Engineer: The target is a putative PilT domain protein from Candidatus Nitrososphaera gargensis: MTGNKIVIDASVIAKWYNNEALTDKALLVLQSFINGRIHLCAPEHLLYEVGNSIWKNKALSTADCMQAMNDLMEMDIEFTRLDPAMASKAMKLARDLSISYYDALYIQLSIDRHMTLLSADVKLISKARGNSNAMHLKDCQEQ

The starting nanobody, numbered sequentially rather than by an antibody scheme, is: QVQLQESGGGLVQPGGSLRLSCAASGTSGRPLIMGWYRQAPGKERELVASINIFGVKSYAESVEGRFTISRDNVKNTLYLQMNSLKPEDTAMYYCRDLLRKSWGQGTQVTVSS

This is the structural model for those sequences.
């Protein structure tokens, strides 16, 4: 998987900052990313989703939350800004699949960039199949 | 900026044990995710174990069951207990805040007869 680019959603990244199911697998993904074995891509709205998840975590102090956001912004995750073509295609996809526009943007990015979508959200994975490659976090192998 | 200093390495016979320590200082927030890496001669550095601030641990398959990572948030210290050591565990061991890019000098672990 050296140099592979994948689309990652908030369900995986939020586990870096929480004690929950599959946090161990999410930490392995972080390891692979830090070591340059994979590259992570996401729609820019990922930052708002993860930021809100960090803010809701009452086990973190304000200083911890501030540091976490600074670190997230300084990581080499490739964020894609919404453009008119992607916006239009994602709207059609959201309506066709009966999913939120936010979720459709993850799938649409994976389609447009020919990348696997990595998520811990079973519903998102289910809706993505038939349109793009999608992999559940539980199925990731150590690399 | 966090500063990390590893200690506890040494020479040990196969089947032996060592406990590595890593003192952390100079951070405004607590390190959220920390880990131990190792680098054998001629090899790339690999992550051996990680632990987040909530105590959730992850291990490389090659060390699971033999190594235990832990952290003391009061002392800001990261530990790696290494049991049942094998010659293939010989490496320079580094602790790291996984969200930072800098590396310390490391501590050498050598396992030989």
């Amino acid at each position: 998987m050296t140099g592979n680019k994948i689309v990652i959603d908030a369900s995986v990244i939020a586990k870096w900052y929480n004690n929950e199911a599959l946090t161990d697998k999410a930490l392995l993904v972080l390891q692979s990313f830090i070591n340059g074995r994979i590259h992570l891509c996401a729609p820019e709205h990922l930052l708002y989703e993860v930021g809100n998840s960090i803010w809701k975590n009452k086990a973190l102090s304000t200083a911890d939350c501030m540091q976490a956001m600074n670190d997230l912004m300084e990581m080499d995750i490739e964020f894609t800004r919404l453009d008119p073509a992607m916006a239009s295609k994602a709207m059609k996809l959201a309506r066709d699949l009966s999913i939120s526009y936010y979720d459709a943007l993850y799938i649409q990015l994976s389609i447009d960039r020919h990348m696997t979508l990595l998520s811990a959200d079973v519903k998102l994975i289910s809706k993505a199949r038939g349109n793009s490659n999608a992999m559940h976090l539980k199925d990731c192998q150590e690399q | 900026q966090v500063q990390l200093q590893e200690s506890g390495g040494g020479l040990v016979q196969p089947g032996g044990s060592l406990r590595l320590s890593c003192a952390a200082s100079g951070t405004s927030g607590r390190p959220l995710i920390m880990g131990w890496y190792r680098q054998a001669p001629g090899k790339e550095r690999e992550l051996v174990a990680s632990i987040n601030i909530f105590g959730v641990k992850s291990y490389a398959e090659s060390v699971e069951g033999r190594f235990t990572i832990s952290r003391d948030n009061v002392k800001n210290t990261l530990y790696l207990q290494m049991n049942s050591l094998k010659p293939e565990d010989t490496a320079m061991y580094y602790c790291r805040d996984l969200l930072r890019k800098s590396w310390g000098q490391g501590t050498q672990v050598t396992v030989s007869s």

How does it sit?

Analyst: All structures and binding outcomes here are computed, not measured. The binder's CDR1 and CDR3 lie against target helices, with L32, I33, L98 and L99 making nonpolar contacts. Its R30, R100 and K101 form salt bridges with target D64, D71 and D76. In CDR2, F54 rests against target loops.

Engineer: Take the binder substitutions L32->I, I33->W and L99->D. L32 touches target Y17 and A68; I33 touches W16, L27 and L30; L99 touches D71 and M75. Which way does binding move?

Analyst: Predicted binding deteriorates sharply, and no reliable pose emerges. Tryptophan may be too bulky, and aspartate may repel target D71, but their effects can't be separated.

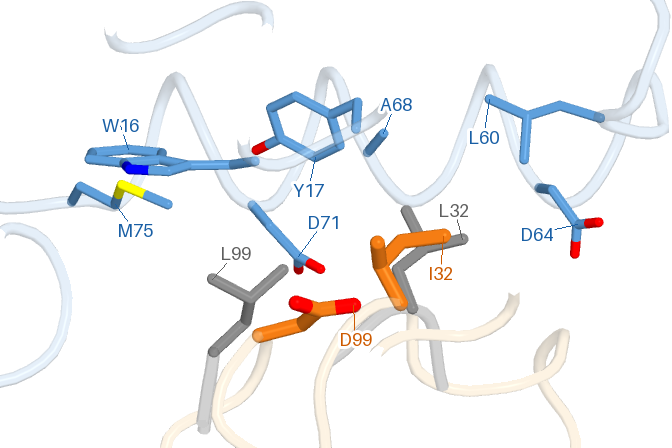
L32->I and L99->D are overlaid on the earlier pose near target Y17, A68, D71 and M75, with old side chains gray, new ones orange and target residues blue. Throughout, dashed lines are the polar contacts of just the one model drawn; the description keeps to bonds found in a majority of the models.

Engineer: Are L32->Y, L98->N and R100->K bad news? The leucines contact target Y17, A68 and I34, and R100 pairs with D71.

Analyst: Yes, modelled binding suffers. The placement is too uncertain for contacts to explain why.

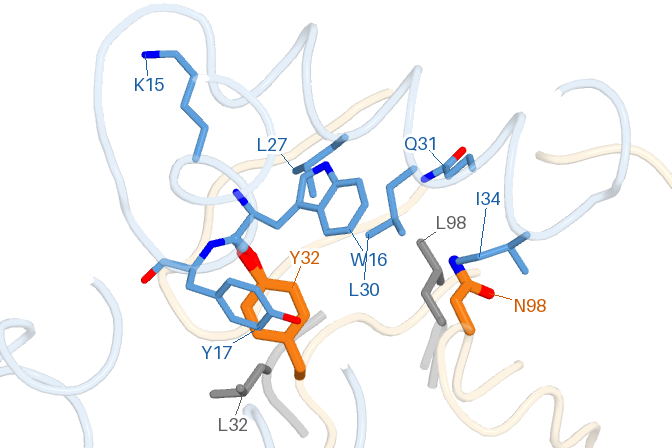
L32->Y and L98->N are shown with target Y17, L30 and I34.

Engineer: Should I expect a boost from R30->K, I33->L and F54->N? R30 pairs with target D64, I33 meets W16, L27 and L30, and F54 covers Y17, N18, N19, A59 and L60.

Analyst: No, expect little change. Lysine keeps the salt bridge, while leucine retains only target L30. Asparagine hydrogen-bonds to target N57 and the Y17 backbone, perhaps offsetting lost packing.

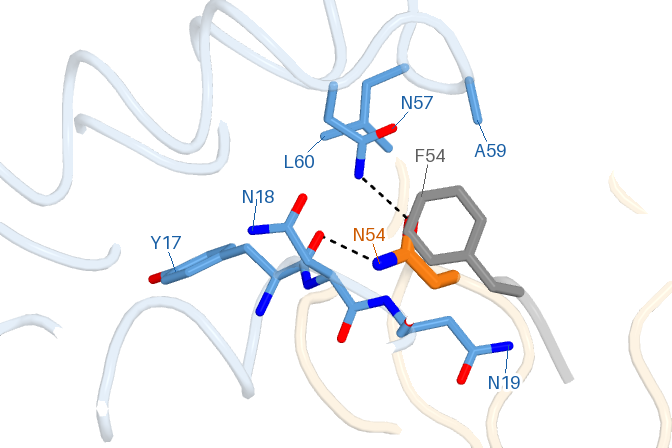
F54->N is shown with target Y17, N18 and N57.

Engineer: G29 grazes target A63 and D64. Would G29->Y raise or lower binding?

Analyst: Neither, by prediction. Tyrosine rests against target A63 and Q67, apparently to little benefit.

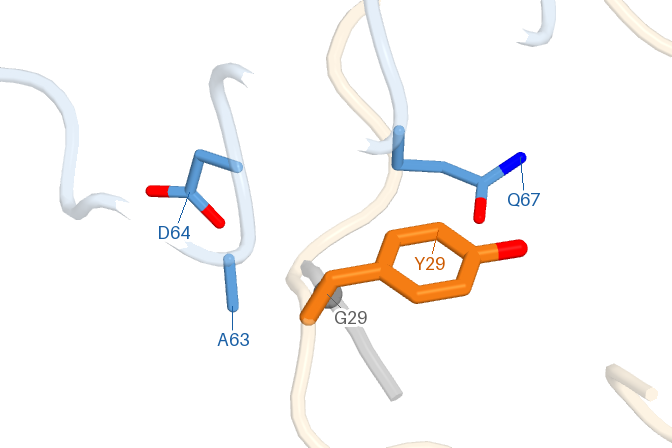
G29->Y is shown with target A63, D64 and Q67.

Engineer: What's the likely effect of I33->T alone, against target W16, L27 and L30?

Analyst: A predicted loss in binding, with no dependable pose. Threonine's hydroxyl probably suits that greasy patch poorly.

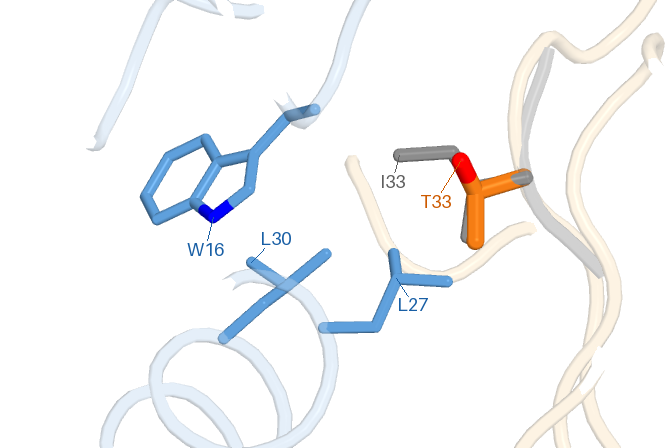
I33->T is shown with target W16, L27 and L30.

Engineer: Which direction for G29->L, S58->G and R100->S? G29 skims target A63 and D64, S58 skims D24, L27 and L28, and R100 pairs with D71.

Analyst: Computed binding holds about level. Binder positions 100 and 101 both lose their salt bridges, suggesting those are dispensable here. The starting design remains the incumbent, the best so far.

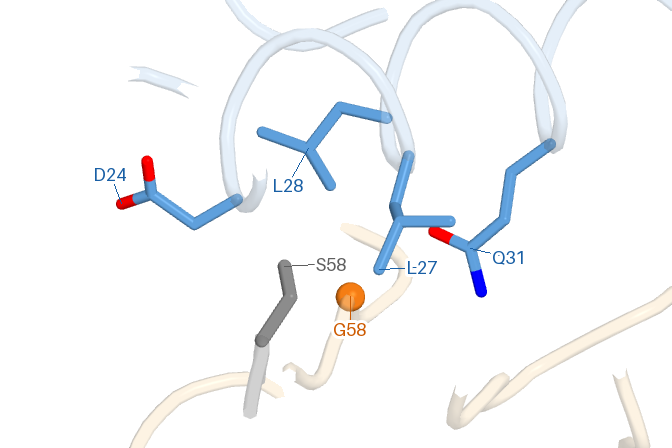
S58->G is shown with target D24, L27 and L28.

Engineer: Do S28->T, F54->N and L98->I spell trouble? S28 brushes target A63, F54 covers the loops around N18 and L60, and L98 meets I34.

Analyst: No, the prediction is neutral. Threonine and isoleucine preserve the old contacts, and asparagine again bonds to the target's Y17 backbone, so the aromatic ring seems replaceable.

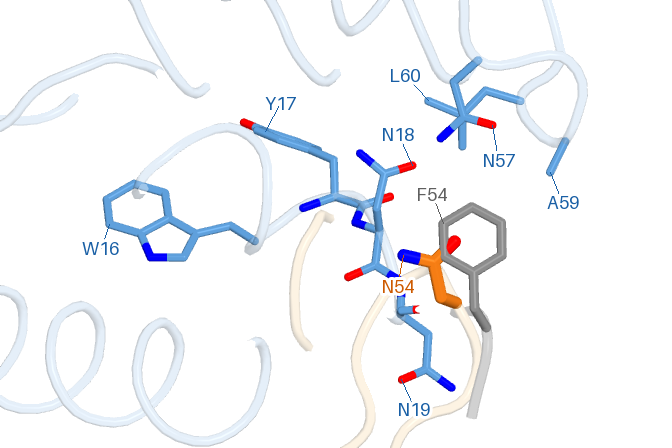
F54->N is shown with target Y17, N18 and L60.

Engineer: Should F54->G, L99->M and K101->R boost binding? F54 covers those same loops, L99 touches target D71 and M75, and K101 pairs with D76.

Analyst: Yes, a boost is predicted, and this becomes the incumbent. Methionine reaches target L30, I34 and M75, arginine bonds to the I34 backbone, and glycine gives up most loop contact. Methionine's flexible reach may help, though no substitution is isolated.

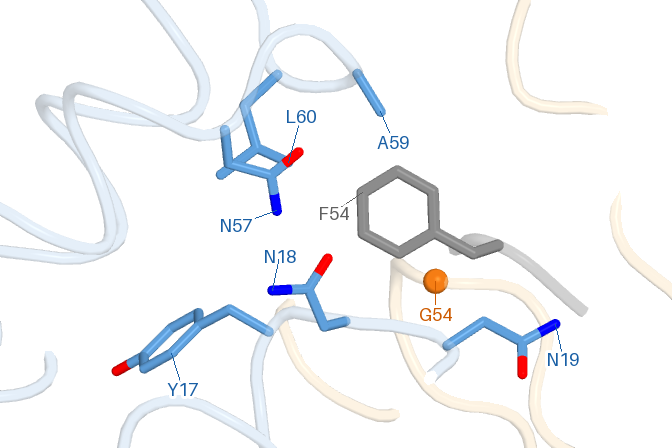
F54->G is shown with target N18, N19, A59 and L60.

Engineer: In this incumbent, S58 only brushes target Q31. Does S58->L raise or lower binding?

Analyst: The prediction is that it raises it, so leucine stays. It nestles against target L27 and L28, probably burying nonpolar surface that serine couldn't cover.

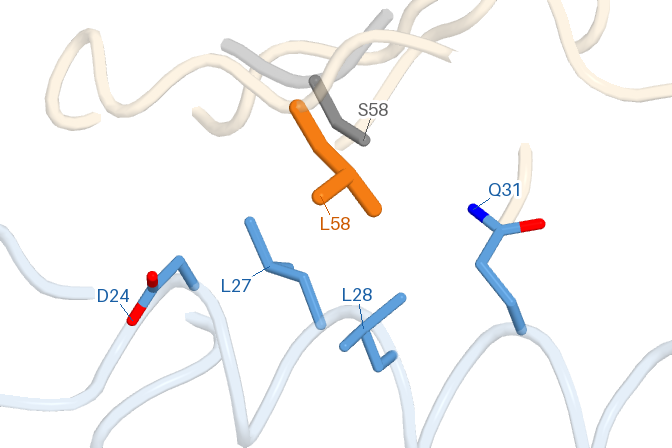
S58->L is shown with target L27, L28 and Q31.

Engineer: G54's backbone hydrogen-bonds to target N19. What does G54->L do?

Analyst: It brings an expected gain in binding and is carried forward. Leucine contacts target N18, N19, A59 and L60, plausibly refilling the space phenylalanine vacated.

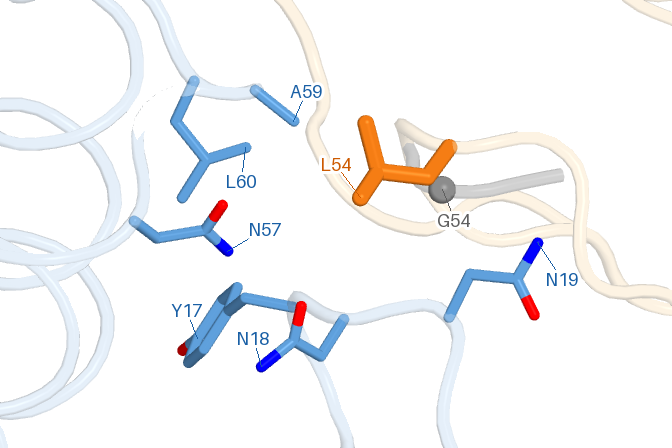
G54->L is shown with target N18, N19, A59 and L60.

Engineer: G29's backbone now hydrogen-bonds to target Q67. Which way does G29->Y move things?

Analyst: Modelled binding deteriorates. Tyrosine finds no lasting contact and the bond disappears. The same substitution was neutral earlier, perhaps because there was no such bond to lose.

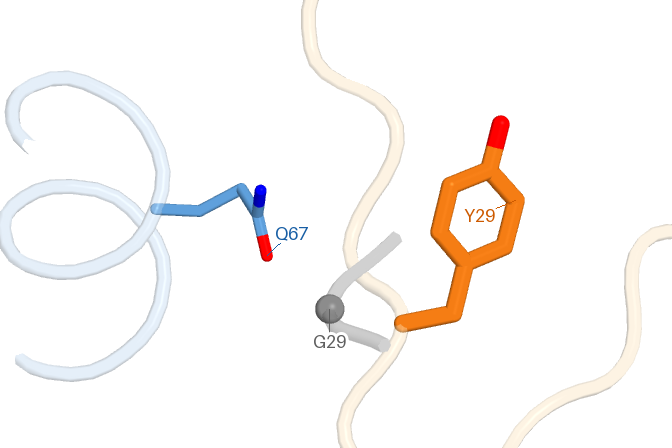
G29->Y is shown with target Q67.

Engineer: Are I33->V, K57->T and L98->V bad news? I33 meets target W16, L27 and L30, K57 has no stable partner, and L98 meets I34.

Analyst: No, predicted binding rises, and all three are kept. V33 holds target L27 and L30, V98 touches L30 and I34, and T57 grazes D24. Binder Y37 and S50 gain hydrogen bonds to target Q31. Smaller side chains may allow closer seating, but the credit can't be divided.

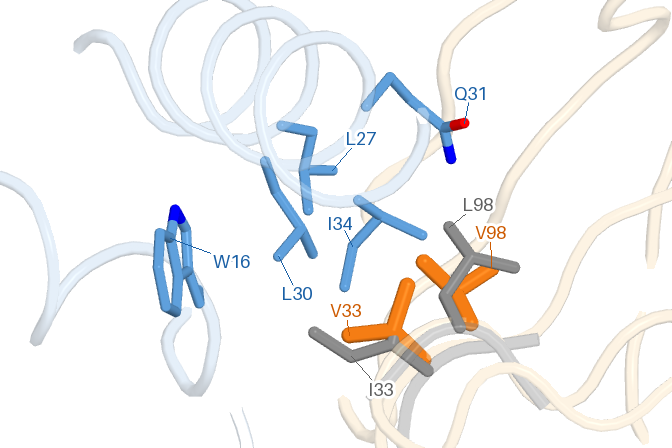
I33->V and L98->V are shown with target L27, L30 and I34.

Engineer: V56 lies against target N19, T23 and L27. Should I expect a boost from V56->G?

Analyst: Yes, one is predicted, giving a new incumbent. Glycine hardly touches them, but binder N52 now contacts target W16 and bonds to the K15 backbone. Removing the side chain probably lets CDR2 settle.

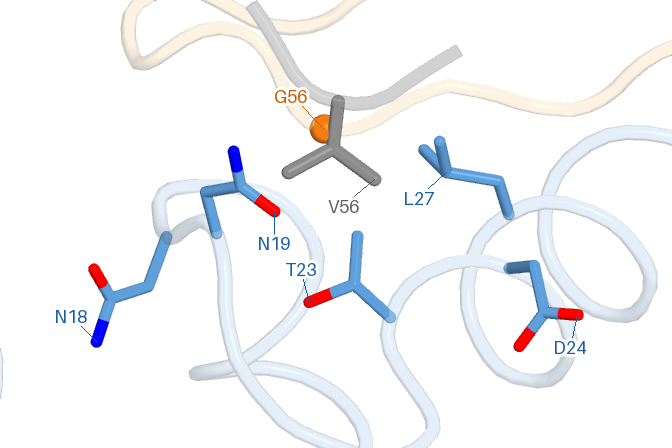
V56->G is shown with target N19, T23 and L27.

Engineer: Would G29->Y, L32->P and M99->L raise or lower binding? G29 bonds to target Q67; L32 touches Y17, D64, Q67 and A68; M99 spans W16, Y17, L30, D71 and M75.

Analyst: Lower it, in the prediction. Tyrosine trades the bond for packing on target A63 and Q67, proline keeps only Y17, and leucine loses W16. Any of these could contribute.

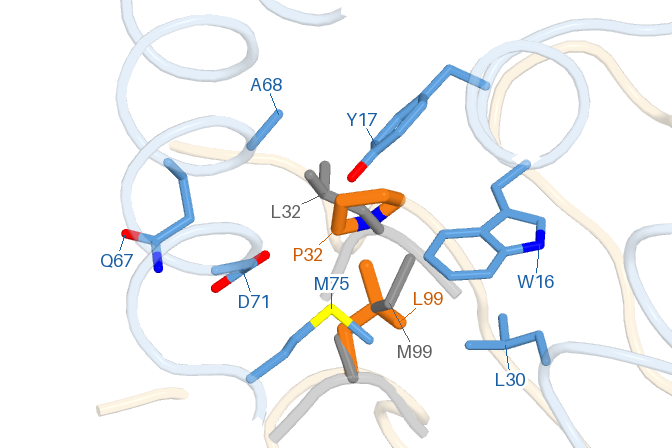
L32->P and M99->L are shown with target W16, Y17, A68 and M75.

Engineer: What's the likely effect of I53->T, G56->S and R96->G? I53 touches target D64, G56 skims N19, T23 and L27, and R96 skims I34 and N35.

Analyst: An expected loss in binding. Threonine merely grazes target L60, and G96 has no steady partner. Serine bonds to target N19 and the N18 backbone, yet binder N52 loses K15 and W16, which may outweigh those additions.

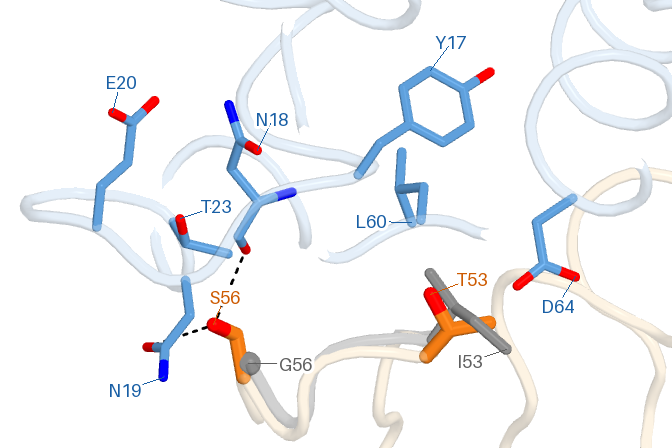
G56->S and I53->T are shown with target N18, N19, L60 and D64.

Engineer: And the direction for V33->I, S50->D and G56->D? V33 touches target L30, S50 brushes L27, and G56 skims N19, T23 and L27.

Analyst: Computed binding deteriorates steeply. Isoleucine regains target W16 and L27, D50 bonds to Q31, and D56 meets N19 and T23. But binder N52 again loses K15 and W16, and Y37 loses its Q31 packing. Crowding at position 56 and partly buried charges are plausible causes.

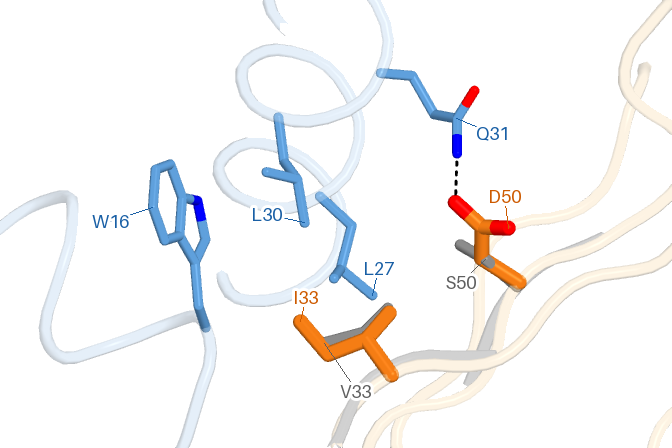
V33->I and S50->D are shown with target W16, L27, L30 and Q31.

Engineer: R30 forms a salt bridge with target D64. Is R30->P bad news?

Analyst: No, it's predicted to be neutral, so the incumbent stands. Proline scarcely touches the target, but binder R100 gains a hydrogen bond to Q67 and a salt bridge with D71, possibly compensating.

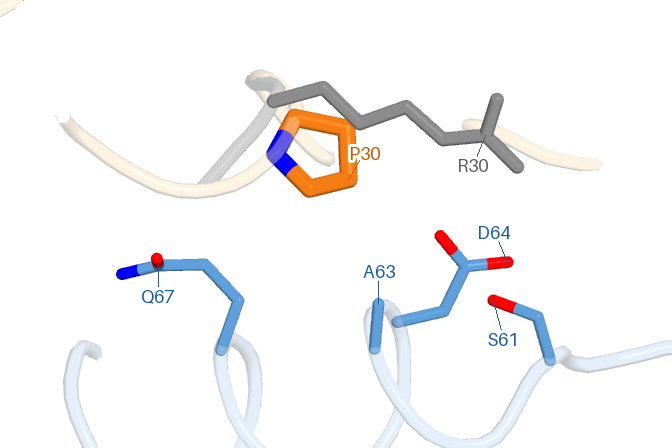
R30->P is shown with target D64 and Q67.

Engineer: Which design is best overall?

Analyst: The one carrying I33->V, F54->L, V56->G, K57->T, S58->L, L98->V, L99->M and K101->R. Its modelled interface is confident, and its predicted binding far exceeds the start's: QVQLQESGGGLVQPGGSLRLSCAASGTSGRPLVMGWYRQAPGKERELVASINILGGTLYAESVEGRFTISRDNVKNTLYLQMNSLKPEDTAMYYCRDVMRRSWGQGTQVTVSS

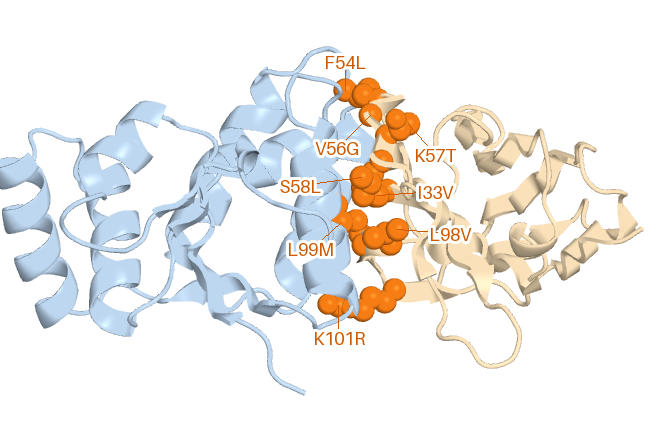
The final complex shows the target in pale blue, the binder in pale orange and substituted side chains as orange spheres.

Engineer: So what does this target want?

Analyst: The predictions favor nonpolar side chains across target W16, Y17, L27, L28, L30 and M75, supplied by binder L32, V33, L58, V98 and M99, with L54 against the target's loops. Gains at binder positions 54 and 58 come from single substitutions, so they are better supported than those at 33, 98 and 99.

They also favor glycine at binder position 29, whose backbone bonds to target Q67, and at 56, which seems to let N52 reach the target backbone. Binder Y37 adds a hydrogen bond to target Q31, while individual salt bridges look negotiable.

On the binder, avoid threonine at 33, tyrosine at 29 once its backbone bond forms, and side chains at 56. Be wary of aspartate at 50, 56 or 99, though each appears only alongside other substitutions.